Researcher: This site on a PadR family transcriptional regulator from the Terrabacteria group is largely greasy helix surface, with charged and polar side chains scattered through it. A binder has to cover the grease while accommodating those neighbours. Ours is a 76-residue minibinder.

The target sequence is: MQAQMKRGLLDVCVLAALAHGDSYGYQIIKDVPQTLALSESTLYPILRRLSKQGALREYSKEHNGRLRKYYSLTDEGRQQLQSFAADADQIEDVLNYVREGARR

The starting binder sequence is: SSEVIKEMKKTIKKIKKTEDEKETDRLMNKLKKLIEEYGGPKLKKIINEVGSRLSKQMRYLLYFLVALELIELAEQ

Folding the sequences together gives this model.
Amino acid sequence: MQAQMKRGLLDVCVLAALAHGDSYGYQIIKDVPQTLALSESTLYPILRRLSKQGALREYSKEHNGRLRKYYSLTDEGRQQLQSFAADADQIEDVLNYVREGARR
Amino acid sequence: SSEVIKEMKKTIKKIKKTEDEKETDRLMNKLKKLIEEYGGPKLKKIINEVGSRLSKQMRYLLYFLVALELIELAEQ
């Protein structure tokens, strides 16, 4: 997959992971599809960028006796995810049109 | 139209290799035009209508995926 498009998909996958509930770095990495090969070195720049955009916010909370940084999806982040889902549906419709043309 | 498919493949290869934003923009616009030429007026209308509602990033994903599909179908 072309590198610029992969970066955009990773942003959306992080938002999608947070749509299931507040989460932290390790759990986000486990929740994103493994075929995208999300790592800590790739994840934390994404989280920083999305936080700067207002798509998520961070806070600290105790987890198993130690302090962890958690991330929460904002209304703006939820709107970005919903907009992506609508866009993806439209792209899929075009691809289906192309495929059906081939069957004729 | 065999020549249009060949040019799509060349354009996709260049897109995969470039990291420059201006070159990507140029190549993606070229890819859009090749899709329109090969796919005919109905596909052209659909691509433009859907593309007009998409962000630049998603619009480029649309062009890339449509071109790959057309190439795959043409080579079956």

Modeller: Every structure and outcome here comes from a computational model, plausible but never measured. The binder's third and fourth helices lie against the target's stretch from Phe84 to Ala102, while its first and fourth reach the target's N-terminus. All substitutions are in the binder.

Researcher: Rate valine in place of both Ile47 and Glu69: does it help, hurt, or do neither?

Modeller: Neutral, by prediction. Position 47 only grazes target Val94 either way. In the fourth helix, Val69 gives up the salt bridge to target Arg99 but still rests against that residue and Val98, so the bridge appears dispensable. The starting design remains the running best.

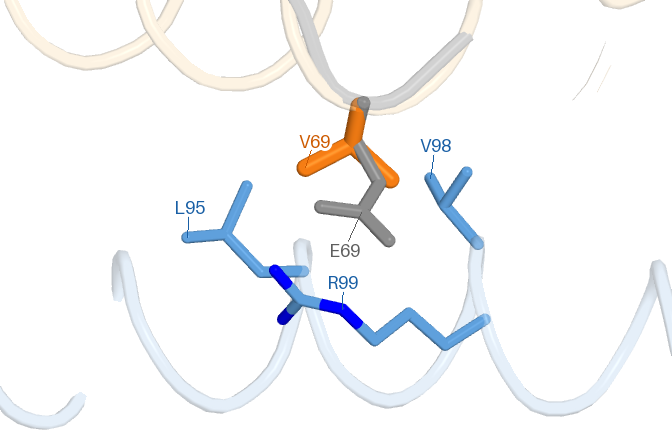
Valine in place of Glu69 near target Leu95, Val98 and Arg99, with the old side chain gray, the new orange and target residues blue. These views use one predicted model apiece and draw its polar contacts as dashes; the text follows the consensus of the predictions, so the two can differ.

Researcher: With phenylalanine in place of Leu61 and Leu62, and aspartate in place of Glu69, how well does it bind?

Modeller: Less well, the model predicts. The rings keep the leucines' partners, target Met5, Ile91 and Val94. The shorter Asp69 holds the salt bridge but loses target Val98, and binder Arg53 loses its hydrogen bond to target Gln90. Added bulk may be shifting the helices.

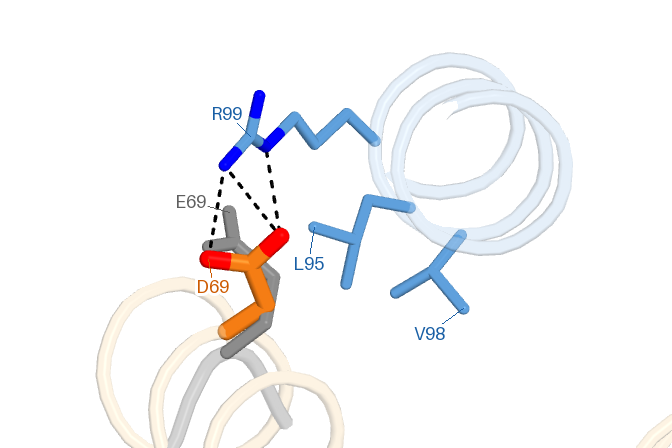
Aspartate in place of Glu69, with target Leu95, Val98 and Arg99.

Researcher: In the model, does histidine in place of Lys16, phenylalanine in place of Leu43 and aspartate in place of Phe64 tighten or loosen the complex?

Modeller: It loosens the modelled complex greatly. His16 reaches target Met5, and Phe43 keeps target Tyr97 and Val98, but binder Lys42 and Ile46 lose contacts nearby. Asp64 puts a charge against that greasy methionine, a plausible cost, though blame cannot be divided.

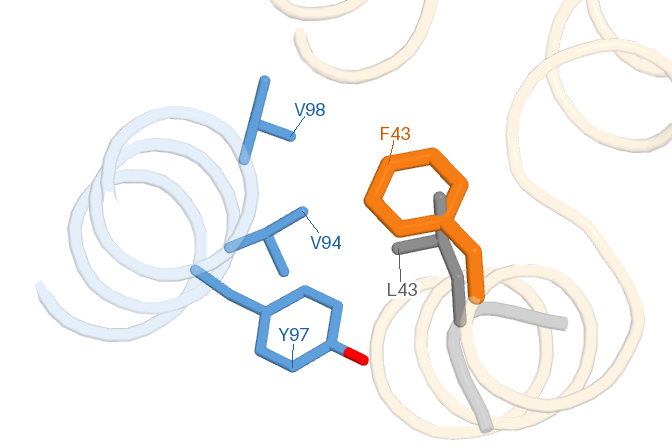
Phenylalanine in place of Leu43, with target Val94, Tyr97 and Val98.

Researcher: Would valine in place of Ile46 and lysine in place of Val66 bind any differently from the running best?

Modeller: Yes, far more weakly by prediction, and the model cannot place the binder reliably. Ile46 ordinarily covers target Val94 and Tyr97, and Val66 sits at the edge of target Val94, Leu95 and Val98. Burying a lysine there could be costly, but that is inference.

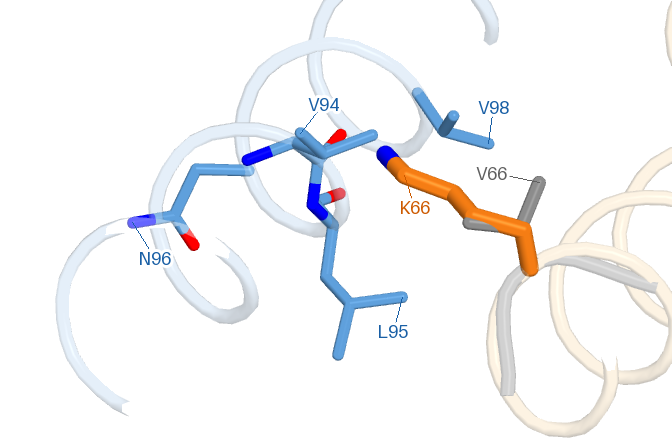
Lysine in place of Val66, laid onto the earlier design's pose, with target Val94, Leu95, Asn96 and Val98.

Researcher: Is binding better with threonine in place of Lys16 and phenylalanine in place of Leu54 and Leu70?

Modeller: No, it is predicted to be about unchanged. Phe54, in a loop, extends from target Asp87 to Gln90 and Ile91, while Thr16 and Phe70 keep the same partners. The third helix loses contacts, including the Arg53 hydrogen bond, perhaps cancelling the gain.

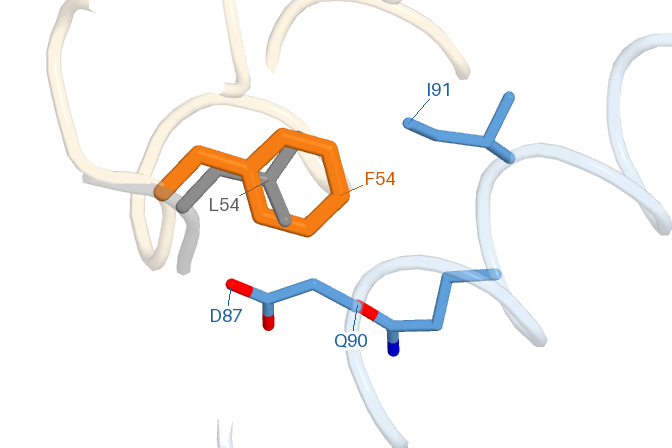
Phenylalanine in place of Leu54, with target Asp87, Gln90 and Ile91.

Researcher: How do you rate phenylalanine in place of Glu19 with isoleucine in place of Leu54?

Modeller: Neutral in the model. Phe19 meets target Ala3, Ile54 adds target Ile91, and binder Met58 gains target Ala88 and Ile91. More contact does not necessarily mean a better prediction.

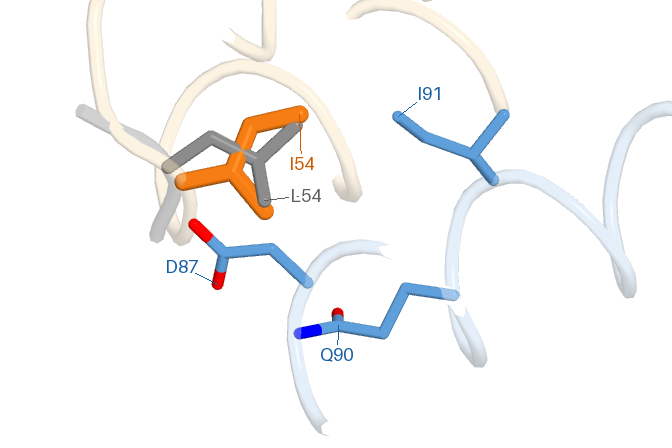
Isoleucine in place of Leu54, with target Asp87, Gln90 and Ile91.

Researcher: How well does it bind with valine in place of Ile46 and phenylalanine in place of Glu69?

Modeller: Much less well, as computed. The shorter Val46 hardly reaches target Val94 and Tyr97. Phe69 drops the salt bridge and spreads onto target Leu95, which binder Leu65 loses, suggesting crowding. Both variants with Val46 fare badly, but neither isolates it.

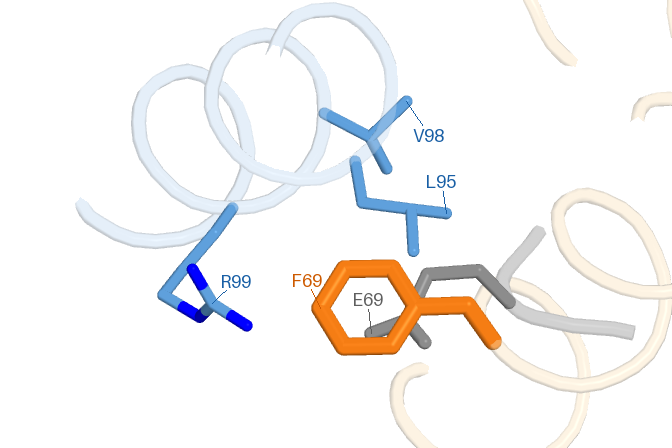
Phenylalanine in place of Glu69, with target Leu95, Val98 and Arg99.

Researcher: Does the modelled complex tighten or loosen with methionine in place of Lys42, isoleucine in place of Leu62 and tryptophan in place of Phe64?

Modeller: It loosens in the model. Met42 stays on target Tyr97 and Trp64 on target Met5. Ile62 keeps target Ile91 but loses Val94, so leucine's shape may suit that spot better.

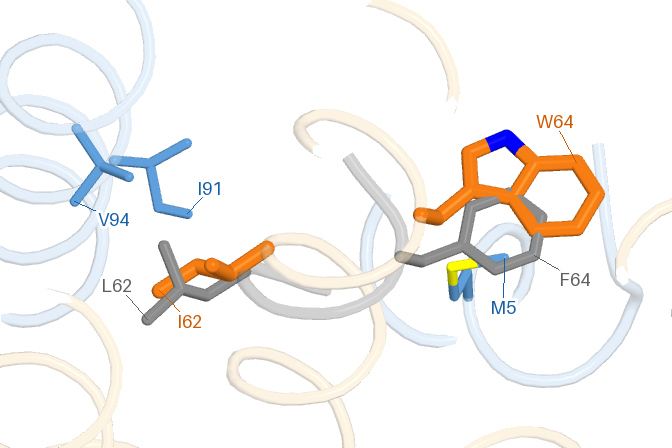
Isoleucine in place of Leu62 and tryptophan in place of Phe64, with target Met5, Ile91 and Val94.

Researcher: Would glutamate in place of Val50, tyrosine in place of Arg53 and isoleucine in place of Leu65 change anything?

Modeller: Yes, predicted binding is weaker. Glu50 brings negative charge close to target Asp93, and Tyr53 touches target Gln90 without arginine's hydrogen bond. Either could cost something. Ile65 retains target Leu95.

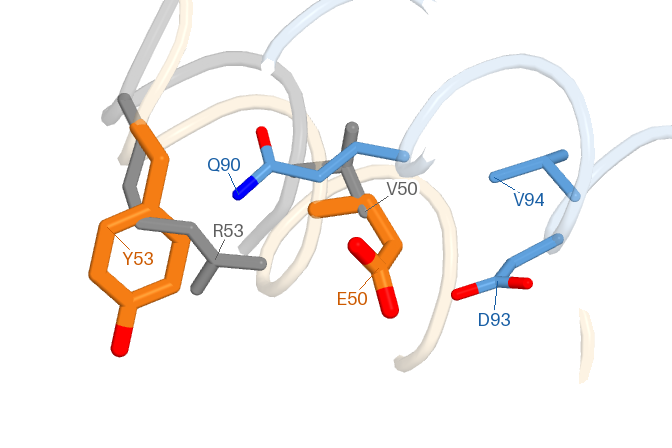
Glutamate in place of Val50 and tyrosine in place of Arg53, with target Gln90, Asp93 and Val94.

Researcher: Is binding better with lysine in place of Glu19, phenylalanine in place of Leu62 and arginine in place of Glu69?

Modeller: No, it is predicted to be far worse. Arg69 turns attraction to target Arg99 into likely repulsion. Lys19 finds no lasting partner, and although Phe62 keeps its neighbours, binder Met58 loses target Asp87.

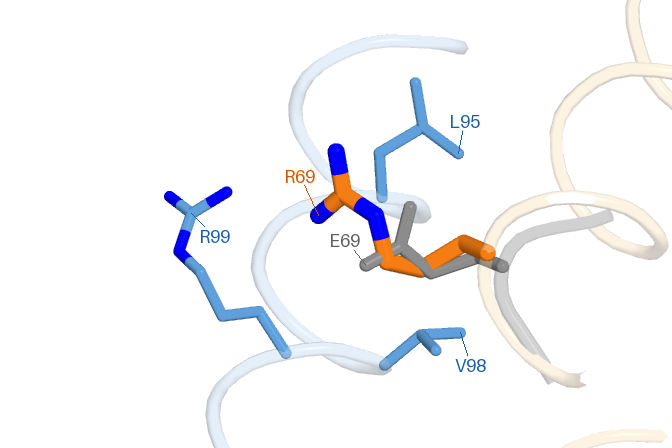
Arginine in place of Glu69, with target Leu95, Val98 and Arg99.

Researcher: Rate isoleucine in place of Thr11 with alanine in place of Gln57 and Glu69.

Modeller: Computed as neutral. Position 11 stays off the target, and Ala57 gives up only faint contacts with target Gln4, Met5 and Gly8. Ala69 loses the salt bridge and most of its packing, again suggesting that glutamate contributes little overall.

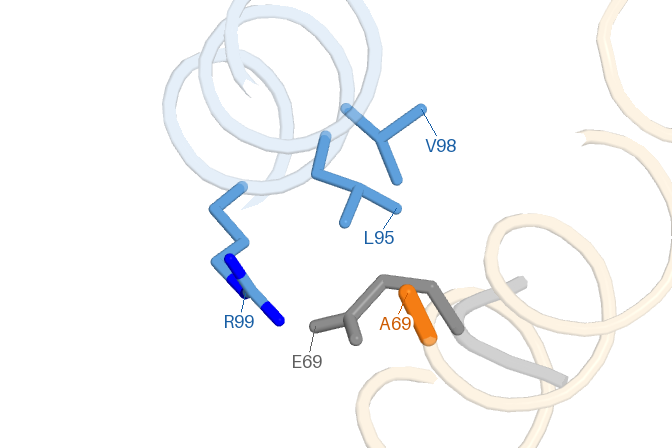
Alanine in place of Glu69, with target Leu95, Val98 and Arg99.

Researcher: After arginine in place of Ile15 and leucine in place of Glu19, how well does it bind?

Modeller: Less well, by prediction. Arg15, in the first helix, adds a hydrogen bond to target Gln2, while Leu19 loses a faint touch on target Gln4. Across the interface, binder Arg53 loses its bond to target Gln90, so the new bond comes with a trade.

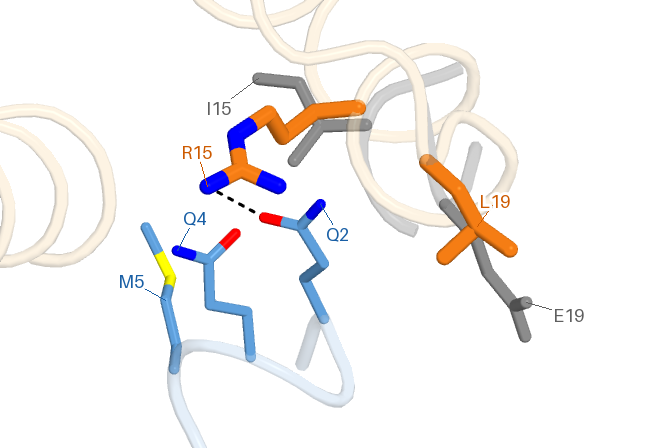
Arginine in place of Ile15 and leucine in place of Glu19, with target Gln2, Gln4 and Met5.

Researcher: Does phenylalanine in place of Gln57, tyrosine in place of Phe64 and valine in place of Glu69 tighten or loosen the modelled complex?

Modeller: It tightens the modelled complex, and this becomes the running best. Where glutamine only skimmed the target, Phe57 in the fourth helix lies against Met5, Gly8 and Leu9. Glycine has no side chain, leaving room for a flat ring. Tyr64 keeps target Met5, Val69 keeps target Val98 and Arg99, and binder Thr18 gains a backbone hydrogen bond to target Gln2. Phe57 is the likeliest contributor, though it is not isolated.

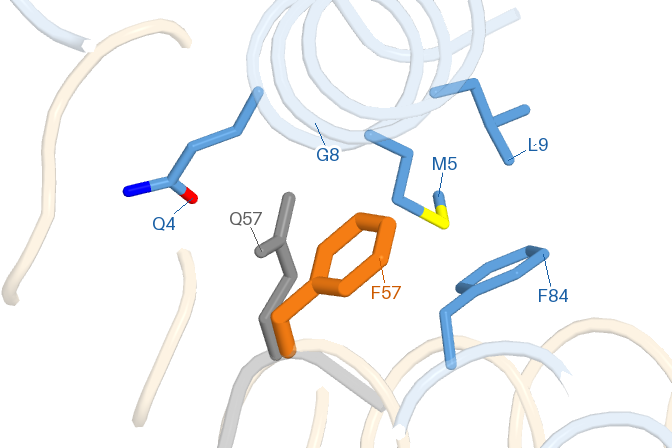
Phenylalanine in place of Gln57, with target Gln4, Met5, Gly8, Leu9 and Phe84.

Researcher: Would aspartate in place of Tyr64 and isoleucine in place of Val66 bind differently from this running best?

Modeller: Yes, far more weakly in the model. Asp64 lets go of target Met5, Ile66 shifts from target Leu95 to Val94, and binder Leu73 loses target Val98. Both variants with Asp64 fall sharply, consistent with the methionine needing a ring for cover.

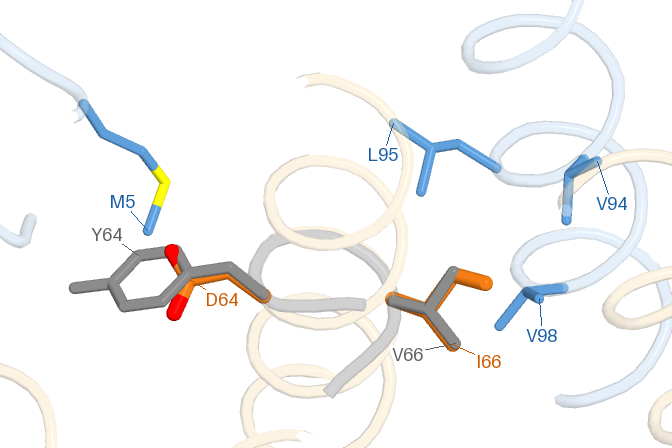
Isoleucine in place of Val66 and aspartate in place of Tyr64, with target Met5, Val94, Leu95 and Val98.

Researcher: Is binding better with threonine in place of Ile46 and isoleucine in place of Leu54?

Modeller: No, about the same by prediction. Thr46 only brushes target Val94 and Tyr97. Ile54 keeps target Asp87 and Ile91, and binder Met58 again gains contacts, which may compensate. A shorter residue at 46 can therefore be tolerated, so the earlier drops cannot simply be pinned on Val46.

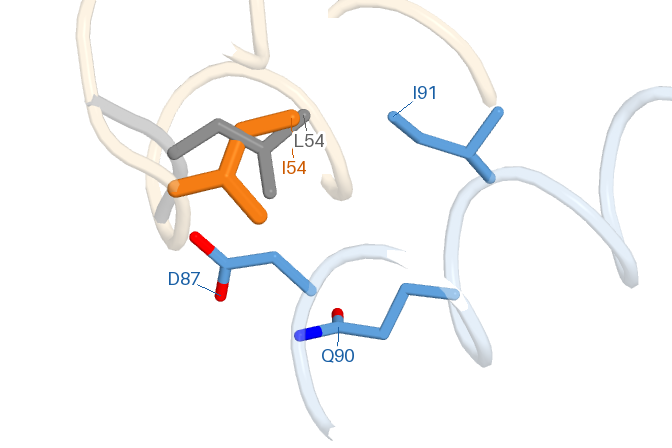
Isoleucine in place of Leu54, with target Asp87, Gln90 and Ile91.

Researcher: Rate aspartate in place of Glu21, alanine in place of Leu54 and phenylalanine in place of Met58.

Modeller: It hurts predicted binding. Asp21 forms a salt bridge with target Arg7, and Phe58 adds target Ile91. But Ala54 no longer reaches the target, and the hydrogen bonds from binder Thr18 and Arg53 disappear. Since isoleucine and phenylalanine are tolerated at 54, alanine may be too small.

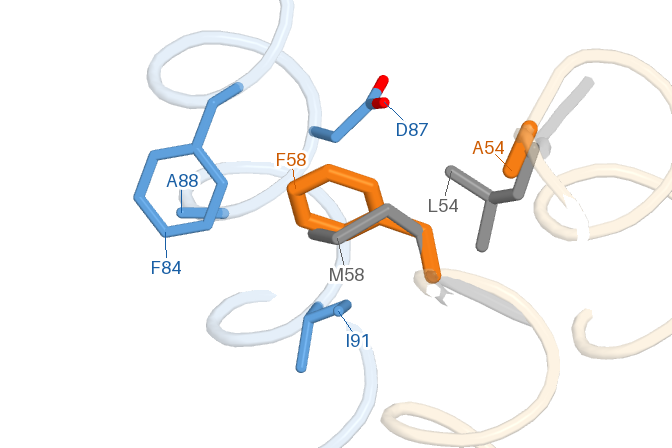
Phenylalanine in place of Met58 and alanine in place of Leu54, with target Phe84, Asp87, Ala88 and Ile91.

Researcher: How well does it bind with aspartate in place of Lys16 and isoleucine in place of Leu73?

Modeller: Better, the model predicts, making this the running best. Lys16 hardly met target Gln2, whereas Asp16 settles against target Met1. Ile73, late in the fourth helix, keeps target Val98 and Ala102. An acid might suit the target's positive amino terminus, but the contacts don't show which substitution matters.

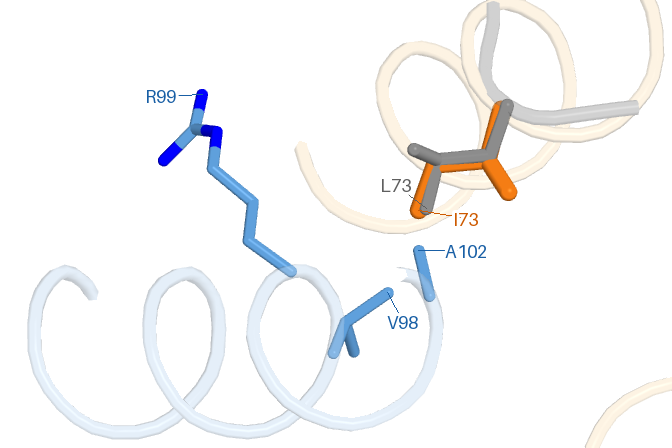
Isoleucine in place of Leu73, with target Val98, Arg99 and Ala102.

Researcher: Does alanine in place of Lys44 with valine in place of Ile47 tighten or loosen the modelled complex?

Modeller: Neither; the prediction is about unchanged. These third-helix positions are peripheral, with 44 off the target and 47 just grazing target Val94. Binder Asp16 gains a hydrogen bond to the backbone of target Gln2, without evident benefit.

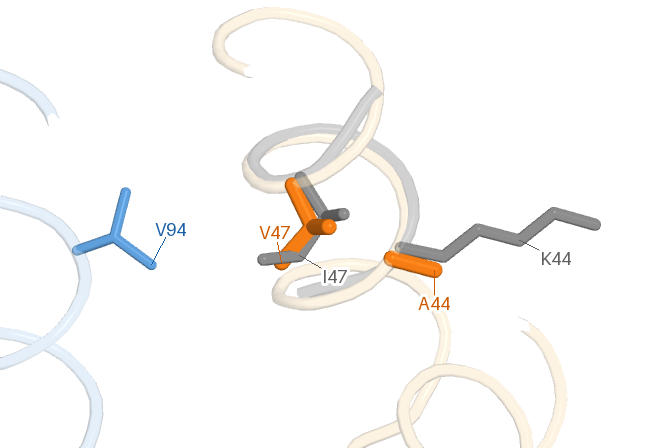
Valine in place of Ile47 and alanine in place of Lys44, with target Val94.

Researcher: Would tyrosine in place of Glu19 and Phe57, with serine in place of Thr24, bind any differently?

Modeller: Yes, more weakly by prediction. Tyr57 hydrogen-bonds to the backbone of target Met5 but loses Leu9, perhaps because its hydroxyl repositions the ring. Ser24 loses threonine's hydrogen bond to target Gln2, and Tyr19 makes only glancing contact.

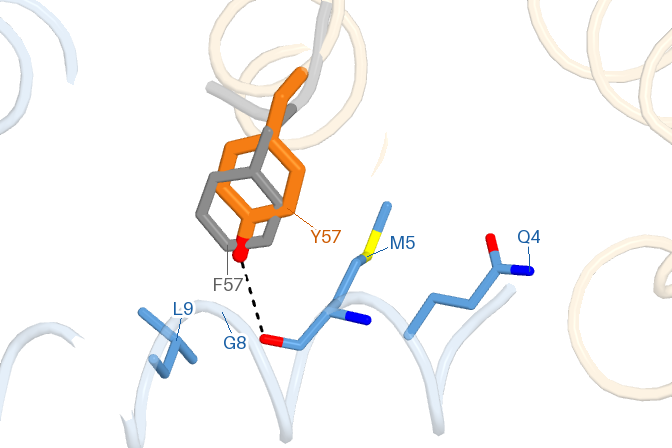
Tyrosine in place of Phe57, with target Gln4, Met5, Gly8 and Leu9.

Researcher: Which design is best overall?

Modeller: The one carrying Asp16, Phe57, Tyr64, Val69 and Ile73. Its interface is modelled with confidence, and it is predicted to bind far better than the start.

Its sequence is: SSEVIKEMKKTIKKIDKTEDEKETDRLMNKLKKLIEEYGGPKLKKIINEVGSRLSKFMRYLLYYLVALVLIEIAEQ

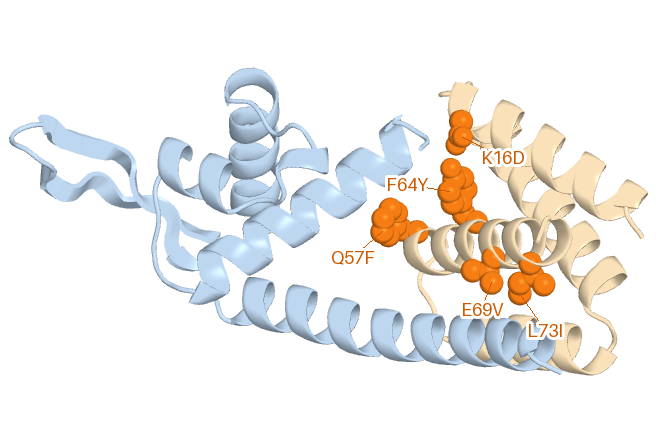
The final complex, with the target pale blue, the binder pale orange and side chains that differ from the start as orange spheres.

Researcher: So what does this target want from a binder?

Modeller: The predictions favor continuous nonpolar cover, with the caution that every variant combines substitutions. Binder Leu43, Ile46, Val50, Leu62, Leu65, Val66, Leu70 and Ile73 cover the target's ridge of Ile91, Val94, Leu95, Tyr97 and Val98, where medium aliphatic side chains suit best. Position 54 seems to need a sizeable hydrophobe, beside Met58 on target Phe84 and Asp87.

At the target's N-terminus, they favor phenylalanine at 57 over Met5, Gly8 and Leu9, tyrosine or phenylalanine at 64, and aspartate at 16. Binder Thr18, Thr24 and Arg53 supply hydrogen bonds at the edges. Valine serves at 69 without any salt bridge.

They disfavor charge at 64 or 66, replacing Leu62, and like charges facing the target's Asp93 or Arg99.